Scientist: The target is a bacterial polyhydroxyalkanoic acid synthase, possibly just one domain, and the binder is a nanobody facing a mostly helical site.

Target sequence: MHIQVPYKHSKDKLDAYNKTKSIITSDYFNQWDVEVEIECAEEHPRIIVQGSGFRLQVNFEETSCEAYLELGLKYKLFQGIIEKKITNELSRKL

Starting nanobody: QVQLVESGGGSVQAGGSLRLSCAASGKTRGIFAVGWFRQAPGKEREGVAALDTDDGSPYYADSVKGRFTVSLDNAKNTVYLQMNSLKPEDTALYYCAALVSTYDRNGYPRYYSYWGQGTQVTVSA

Computed backbone of the complex, before any changes:
């Protein structure tokens, strides 16, 4: 699924990236019983979170961020609920 | 911390019905989703039904659509799974799960999942 969040509180894509980077930490995912790797690439900018049965990619475009969430079978049924949650939280901050 | 306790499992003949309950206690304020999962011997745990507790939207696995209904009683902090037209392939240990969001002292969201110990459902031919 594709999440799109227009910037309302961010000056540009780098500002949005830095705010999102400070939100998305390894502690953020520890309670899912999933170890994750977080890759932050300022040059795009882009953030990728990867774990067993979980992948989130956030691309920061000129006027909006674009996020892609993939869930394994264990959490697949929650995908729409989690996507709504992520969209709402990013919309308040970005 | 959230505690989840399932009940209502049992044995029933094919075509029968059961209603499962999942009572939530503890710090339930941050629950934003609840769901029912099942695991049969030798198989991976699979999702059965889920409920968005903010807007009430239900979600179902294709294998149970039209037969199972998930619902919430907010006054009792209890999630129900009504299972109708049961089949032998519905035999499994059924688990309740809840997703919780909280915020730390820096305002960062943290997500947790909590699981019950399960209740057995057995459907005989």
């Amino acid at each position: 699924m594709h999440i799109q969040v227009p910037y309302k509180h961010s000056k540009d894509k780098l500002d949005a990236y830095n705010k999102t980077k400070s939100i998305i930490t390894s502690d953020y995912f520890n309670q899912w019983d999933v170890e994750v790797e977080i890759e932050c690439a300022e040059e795009h900018p882009r953030i990728i979170v990867q774990g067993s049965g979980f992948r989130l990619q956030v691309n920061f475009e000129e006027t909006s961020c674009e996020a892609y969430l993939e869930l394994g079978l264990k959490y697949k049924l929650f995908q729409g609920i989690i996507e709504k949650k992520i969209t709402n939280e990013l919309s308040r901050k970005l | 911390q959230v505690q989840l306790v399932e009940s209502g499992g049992g044995s029933v003949q094919a075509g029968g019905s059961l209603r499962l309950s999942c009572a939530a206690s503890g710090k339930t304020r941050g629950i934003f989703a609840v769901g029912w999962f099942r695991q049969a011997p030798g198989k991976e745990r699979e999702g059965v039904a889920a409920l968005d507790t903010d807007d009430g939207s239900p979600y179902y696995a294709d294998s149970v659509k039209g037969r199972f209904t998930v619902s919430l009683d907010n006054a009792k902090n209890t999630v129900y799974l009504q299972m109708n037209s049961l089949k032998p392939e519905d035999t499994a240990l059924y688990y309740c799960a809840a997703l919780v969001s909280t915020y730390d002292r820096n305002g960062y969201p943290r997500y947790y999942s909590y699981w019950g110990q399960g209740t057995q459902v057995t459907v005989s031919a």

Colleague: The site combines the target's hydrophobic I23, Y28, W32, L77, F78, I81 and I82 with charged residues such as K84, K85 and E89. Numbering is sequential along each chain, not an antibody scheme. Every structure and binding effect here is computed rather than measured.

Scientist: Each mutant builds on the best design so far, the reference. First come the binder's L99E and G107S, in CDR3. L99 rests against target F78 and I82, while G107 grazes target K93. Weaker or stronger?

Colleague: Predicted weaker, with no reliable placement on the target. A charge in that hydrophobic patch is a plausible cause, though the changes aren't separated.

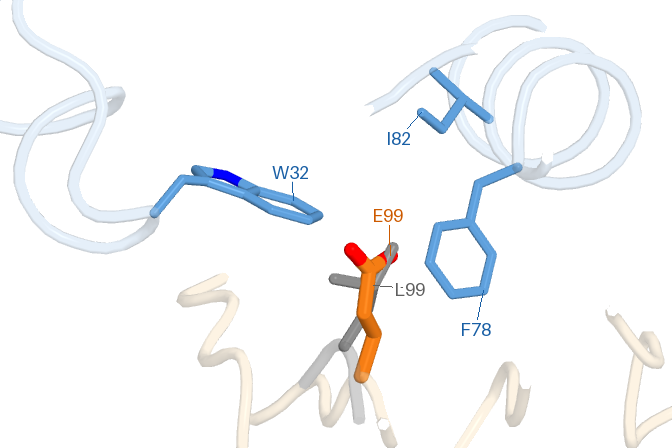
L99E beside target W32, F78 and I82, with the old side chain gray, the new one orange and target residues blue. In every panel, a dashed line is a polar contact in that particular model; a bond that most other predictions lack is treated as absent in the text.

Scientist: Binder S57 skims target K84, and binder Y112 lies against target Q31. With S57T and Y112L, is binding tightened or loosened?

Colleague: Seemingly neither, in the prediction. Both contacts persist, suggesting that Q31 needs no aromatic partner.

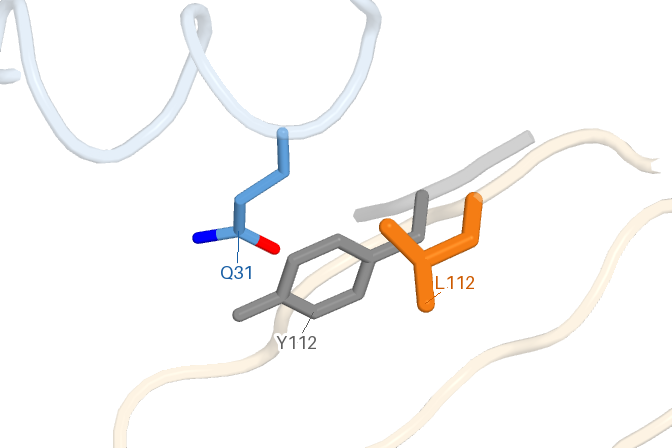
Y112L beside target Q31.

Scientist: How would A33Y, G35M, D55Q and L99Y change the interaction? A33, L99 and, marginally, G35 cover the target's F78, I81 and I82 patch, while D55 forms a salt bridge with target K84.

Colleague: It would be expected to weaken greatly. No dependable pose emerges, perhaps because three larger side chains overcrowd the patch.

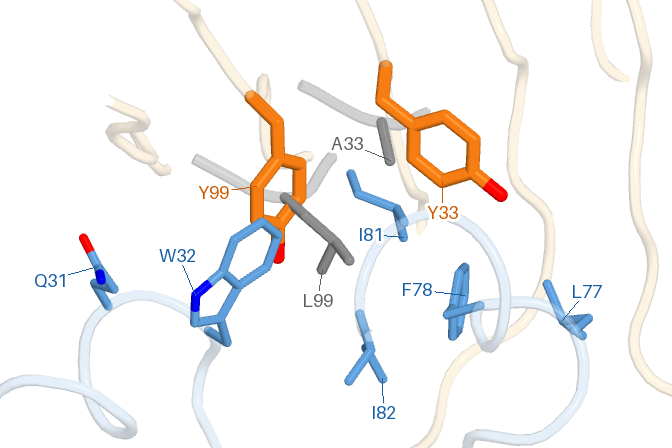
A33Y and L99Y among target Q31, W32, L77, F78, I81 and I82.

Scientist: Weaker or stronger with A50V, L51R, S101P and G107P? A50 meets target L77 and F78, S101 hydrogen-bonds to target K85, and L51 and G107 brush target I81 and K93 respectively.

Colleague: Predicted far weaker, without a trustworthy pose. The prolines might distort CDR3, or the arginine might disrupt CDR2.

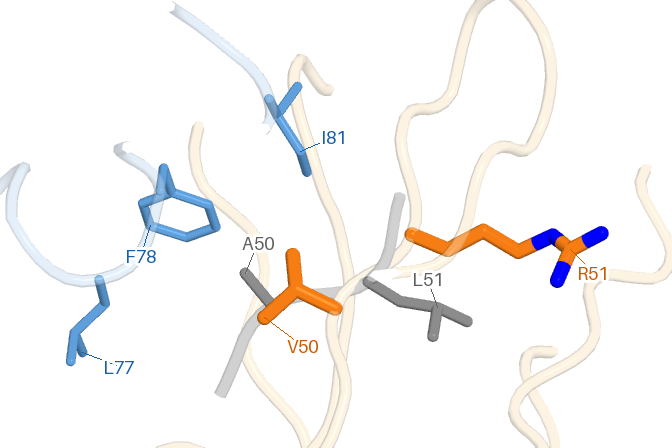
A50V and L51R near target L77, F78 and I81.

Scientist: Does Y112T alone, replacing the ring against target Q31, tighten or loosen binding?

Colleague: Apparently neither, as modelled. Threonine only grazes Q31, while binder R110 gains a salt bridge with target D27, possibly compensating.

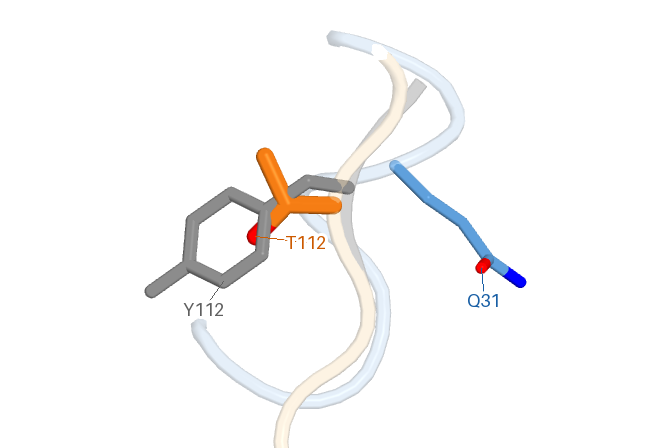
Y112T beside target Q31.

Scientist: What would Y59L and Y111F do? Y59 covers target L77 and I81. Y111 sits against target Y28, W32 and K85 and hydrogen-bonds to E89.

Colleague: They likely wouldn't change predicted binding. L59 keeps I81, and F111 keeps K85 and W32, adding a backbone hydrogen bond to W32. The bond to E89 goes, as does binder S101's to K85, so neither seems essential here.

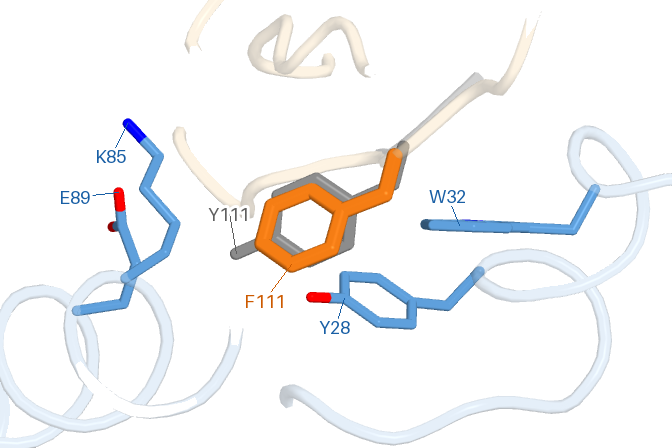
Y111F among target Y28, W32, K85 and E89.

Scientist: Weaker or stronger with V34A and S57M? The old residues only just reach target F78 and K84, respectively.

Colleague: Neither, by prediction. Both replacements remain marginal contacts, which may be why they matter little.

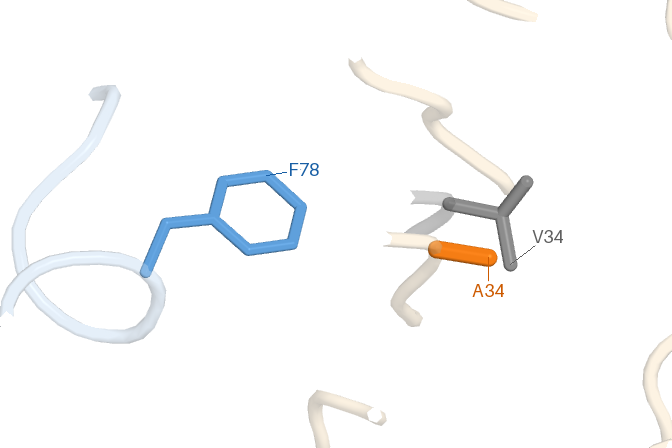
V34A near target F78.

Scientist: Binder Y108 leans on target S22 and I23. With Y108Q, is binding tightened or loosened?

Colleague: Seemingly neither, as computed. Glutamine just brushes those two and target K93, so the ring appears dispensable.

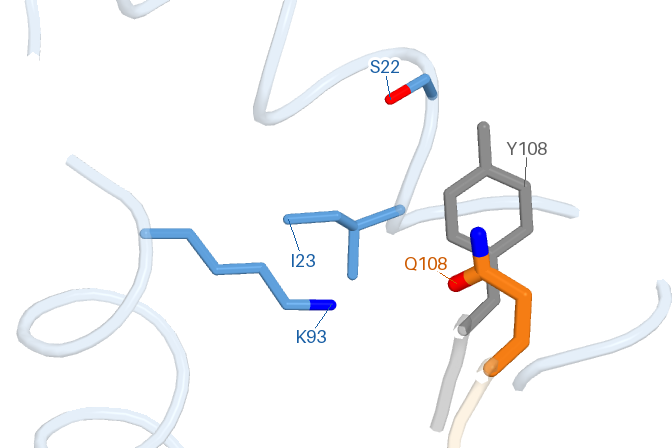
Y108Q near target S22, I23 and K93.

Scientist: How would Y112S and S113R change the interaction? Y112 rests on target Q31, and S113 lightly touches target Q31, W32 and Y75.

Colleague: They would strengthen it, the prediction says, and this becomes the reference. S112 makes only light contact, but R113 lies against target Y75 and hydrogen-bonds to it, and the binder's framework F37 gains target K74 and Y75. Arginine's reach may help, though its effect isn't isolated.

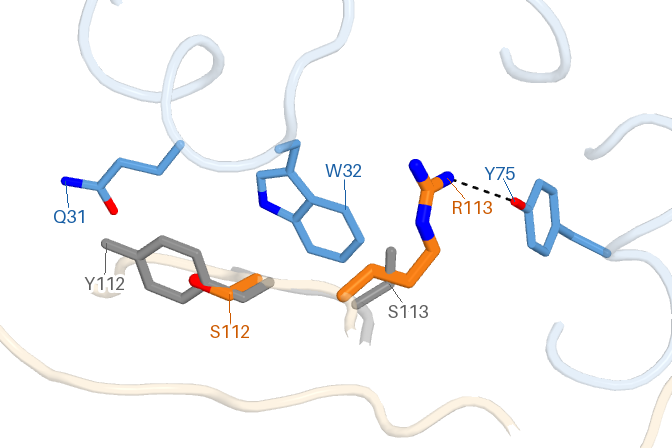
S113R and Y112S near target Q31, W32 and Y75.

Scientist: Weaker or stronger with V34I and P109M added? V34 skims target F78, and P109 sits on target Y28 and E89.

Colleague: Predicted weaker. Both positions keep those contacts and binder Y103 gains a hydrogen bond to target R92, but binder Y111 loses target Y28 and K85, and binder Y108 loses target K93. CDR3 may be seated less well.

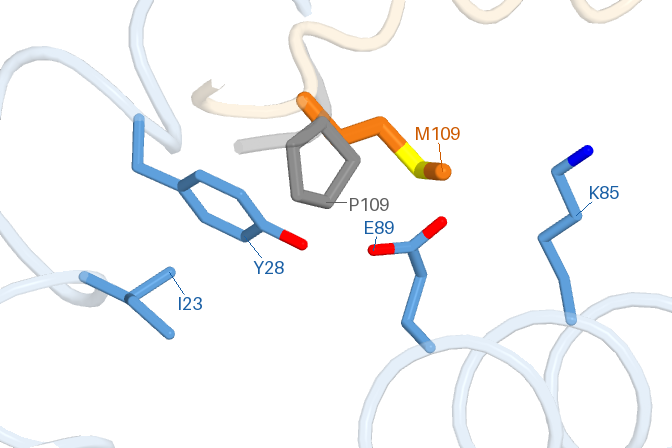
P109M among target I23, Y28, K85 and E89.

Scientist: In CDR2, A50 meets target L77 and F78, while D54 has no lasting contact. Do A50T and D54G tighten or loosen binding?

Colleague: Loosen it, by the look of the model. T50 adds a hydrogen bond to L77's backbone, yet binder F37 loses target K74 and Y75. Threonine's bulk or glycine's flexibility might shift the fit.

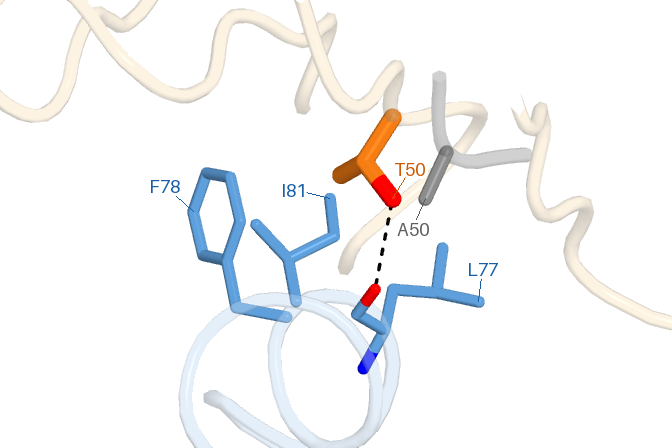
A50T near target L77, F78 and I81.

Scientist: What would D55T and Y103F do? D55 pairs with target K84, and Y103 touches and hydrogen-bonds to target E89.

Colleague: They would weaken predicted binding. T55 hardly reaches K84, and F103 rests on target R92 instead. Removing two polar interactions together is the likely cost.

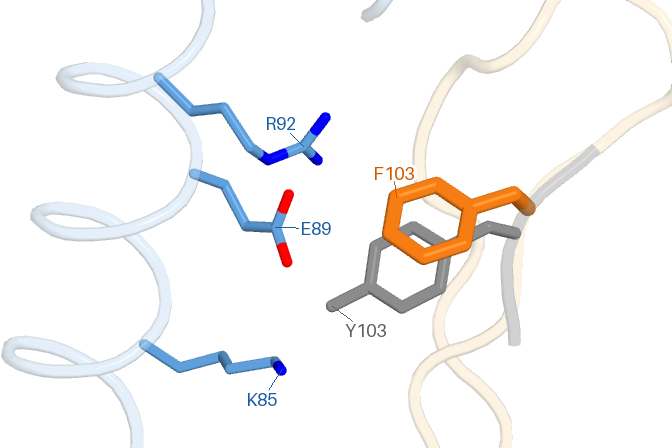
Y103F near target K85, E89 and R92.

Scientist: Weaker or stronger with D52F? This CDR2 aspartate lies against target I81 and forms a salt bridge with K84.

Colleague: Predicted far weaker, with no credible placement. The charge pairing is gone, and the ring probably cannot fit so close to the helix.

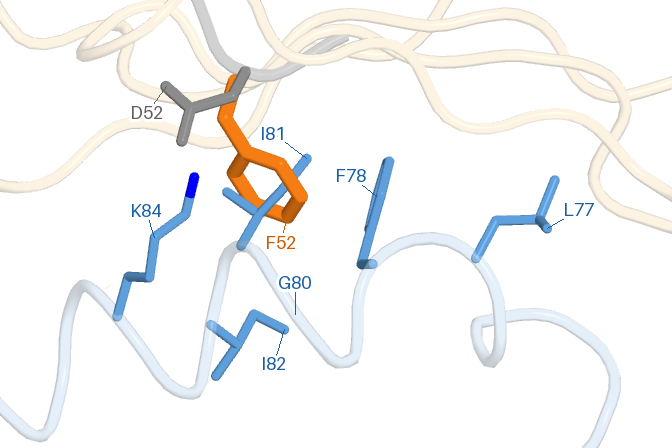
D52F, laid onto the earlier design's pose, near target L77, F78, G80, I81, I82 and K84.

Scientist: Binder Y108 now contacts target I23 and K93. With Y108N, is binding tightened or loosened?

Colleague: Tightened, going by the prediction, so it joins the reference. N108 keeps I23. Binder Y111 gains backbone-to-backbone hydrogen bonds with target Y28 and N30, and binder S112 bonds to N30's backbone. Since glutamine brought no gain, asparagine may favor a particular loop shape.

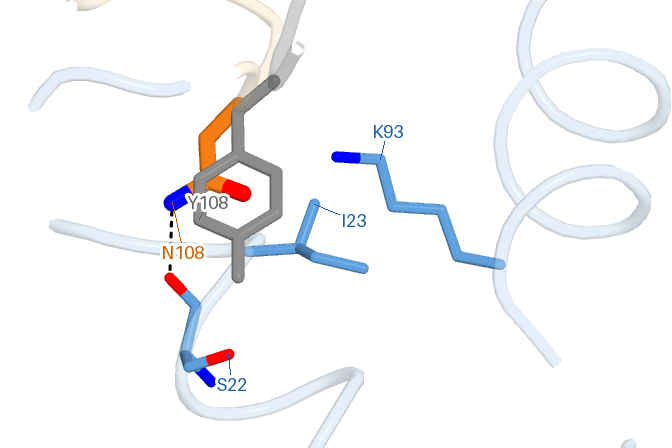
Y108N near target S22, I23 and K93.

Scientist: How would L51F, N108S, Y111M and Y114P change the interaction? L51 grazes target I81, N108 meets target I23, Y111 engages target Y28, N30, W32 and K85, and Y114 hydrogen-bonds to target Q31.

Colleague: It would weaken greatly, as modelled. F51 still grazes I81, but the other three lose stable contact, and binder Y103 lets go of target E89. Much of CDR3 seems dislodged, with no single change clearly responsible.

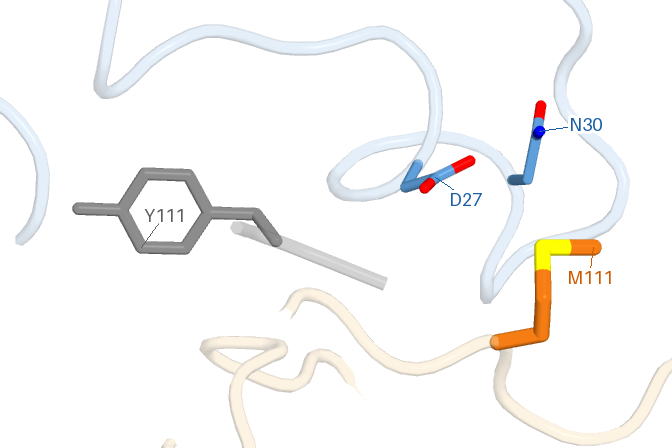
Y111M near target D27 and N30, with the old binder laid onto the new pose.

Scientist: Weaker or stronger with N108F, replacing the asparagine against target I23?

Colleague: Predicted weaker. F108 reaches target I23 and K93, as tyrosine did, but binder Y111 loses its backbone bonds to target Y28, N30 and W32. That supports a loop-shaping role for asparagine.

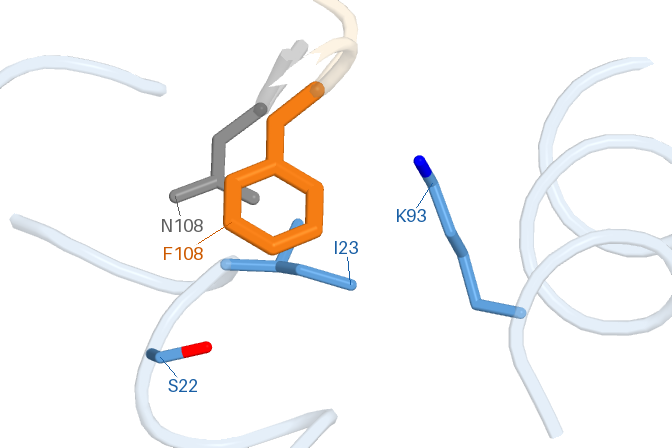
N108F near target S22, I23 and K93.

Scientist: Binder D55 pairs with target K84, and binder S112 hydrogen-bonds to target N30. Do D55R and S112G tighten or loosen binding?

Colleague: Loosen it, judging by the model. R55 puts a positive charge beside K84, G112 merely skims target W32, and binder Y111 loses its backbone bonds. Repulsion and a floppier loop could both contribute.

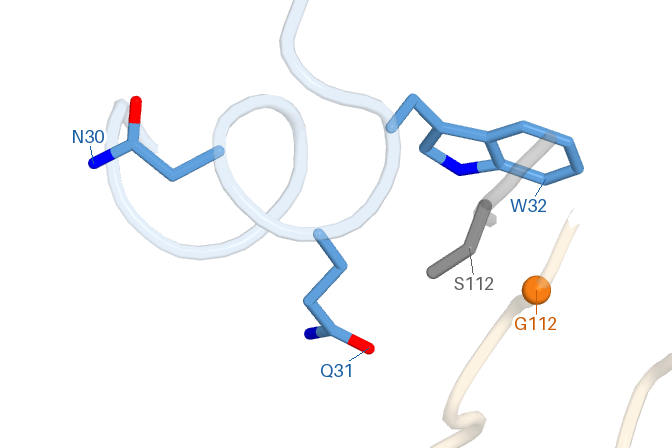
S112G near target N30, Q31 and W32.

Scientist: How would P109F change the interaction? The proline currently sits against target I23 and E89.

Colleague: It would be expected to weaken greatly. F109 lies on target K85 and E89, away from I23, and binder Y111 loses its backbone bond with target Y28. The ring seems poorly accommodated in this version of the loop.

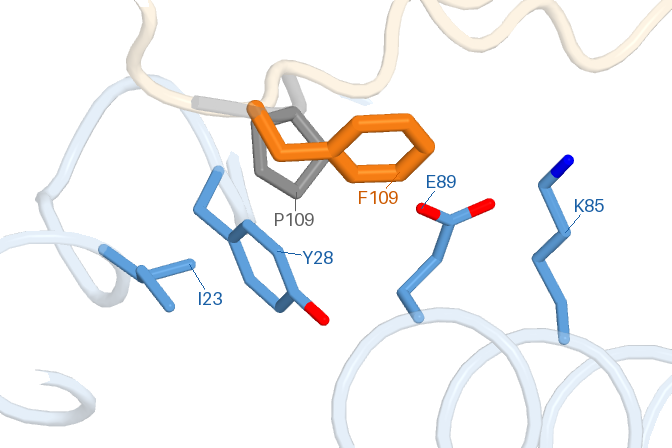
P109F among target I23, Y28, K85 and E89.

Scientist: Weaker or stronger with D52N, S101T, P109F and Y111F? D52 contacts target I81 and K84, S101 hydrogen-bonds to target K85, P109 meets target I23 and E89, and Y111 engages target Y28, N30, W32 and K85.

Colleague: Predicted stronger, making this the reference. N52 keeps I81 without the salt bridge, T101 rests on K85, and binder D54 gains a salt bridge with K85. F109 now reaches target I23 and L90, while F111 reaches target I82 and I86. P109F alone was harmful, so its companions apparently let the ring settle on hydrophobic surface, though none can be singled out.

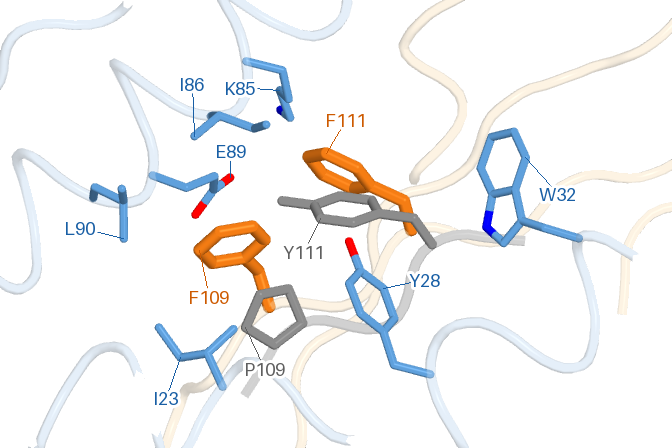
Y111F and P109F among target I23, Y28, W32, K85, I86, E89 and L90.

Scientist: Which design is best overall?

Colleague: That one, predicted to bind far better than the start, with a confidently modelled interface. It carries D52N, S101T, Y108N, P109F, Y111F, Y112S and S113R.

Final sequence: QVQLVESGGGSVQAGGSLRLSCAASGKTRGIFAVGWFRQAPGKEREGVAALNTDDGSPYYADSVKGRFTVSLDNAKNTVYLQMNSLKPEDTALYYCAALVTTYDRNGNFRFSRYWGQGTQVTVSA

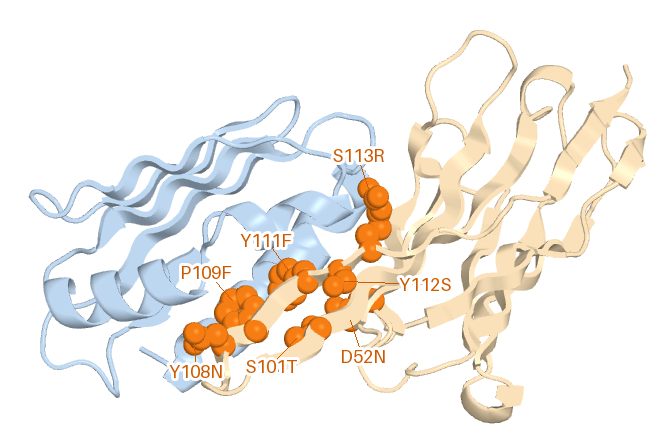
The final complex, target pale blue and binder pale orange, with side chains that differ from the start as orange spheres.

Scientist: So what does this target want from a binder?

Colleague: The predictions favor small A33 and A50, with hydrophobic F32, F37 and L99, over the target's patch around F78 and I81. Acidic D54 and D55 suit target K85 and K84, and Y103 offers target E89 a hydroxyl. Further along CDR3, they favor asparagine at 108, phenylalanines at 109 and 111 in the company of N52 and T101, and S112 with R113 reaching target Q31, D33 and Y75.

They argue against a bulky ring at binder position 52, an aromatic at 108, or enlarging 109 alone. Less certainly, because those changes came in groups, they disfavor charge or extra bulk against target F78, losing the acid at binder position 55, and new prolines in CDR3.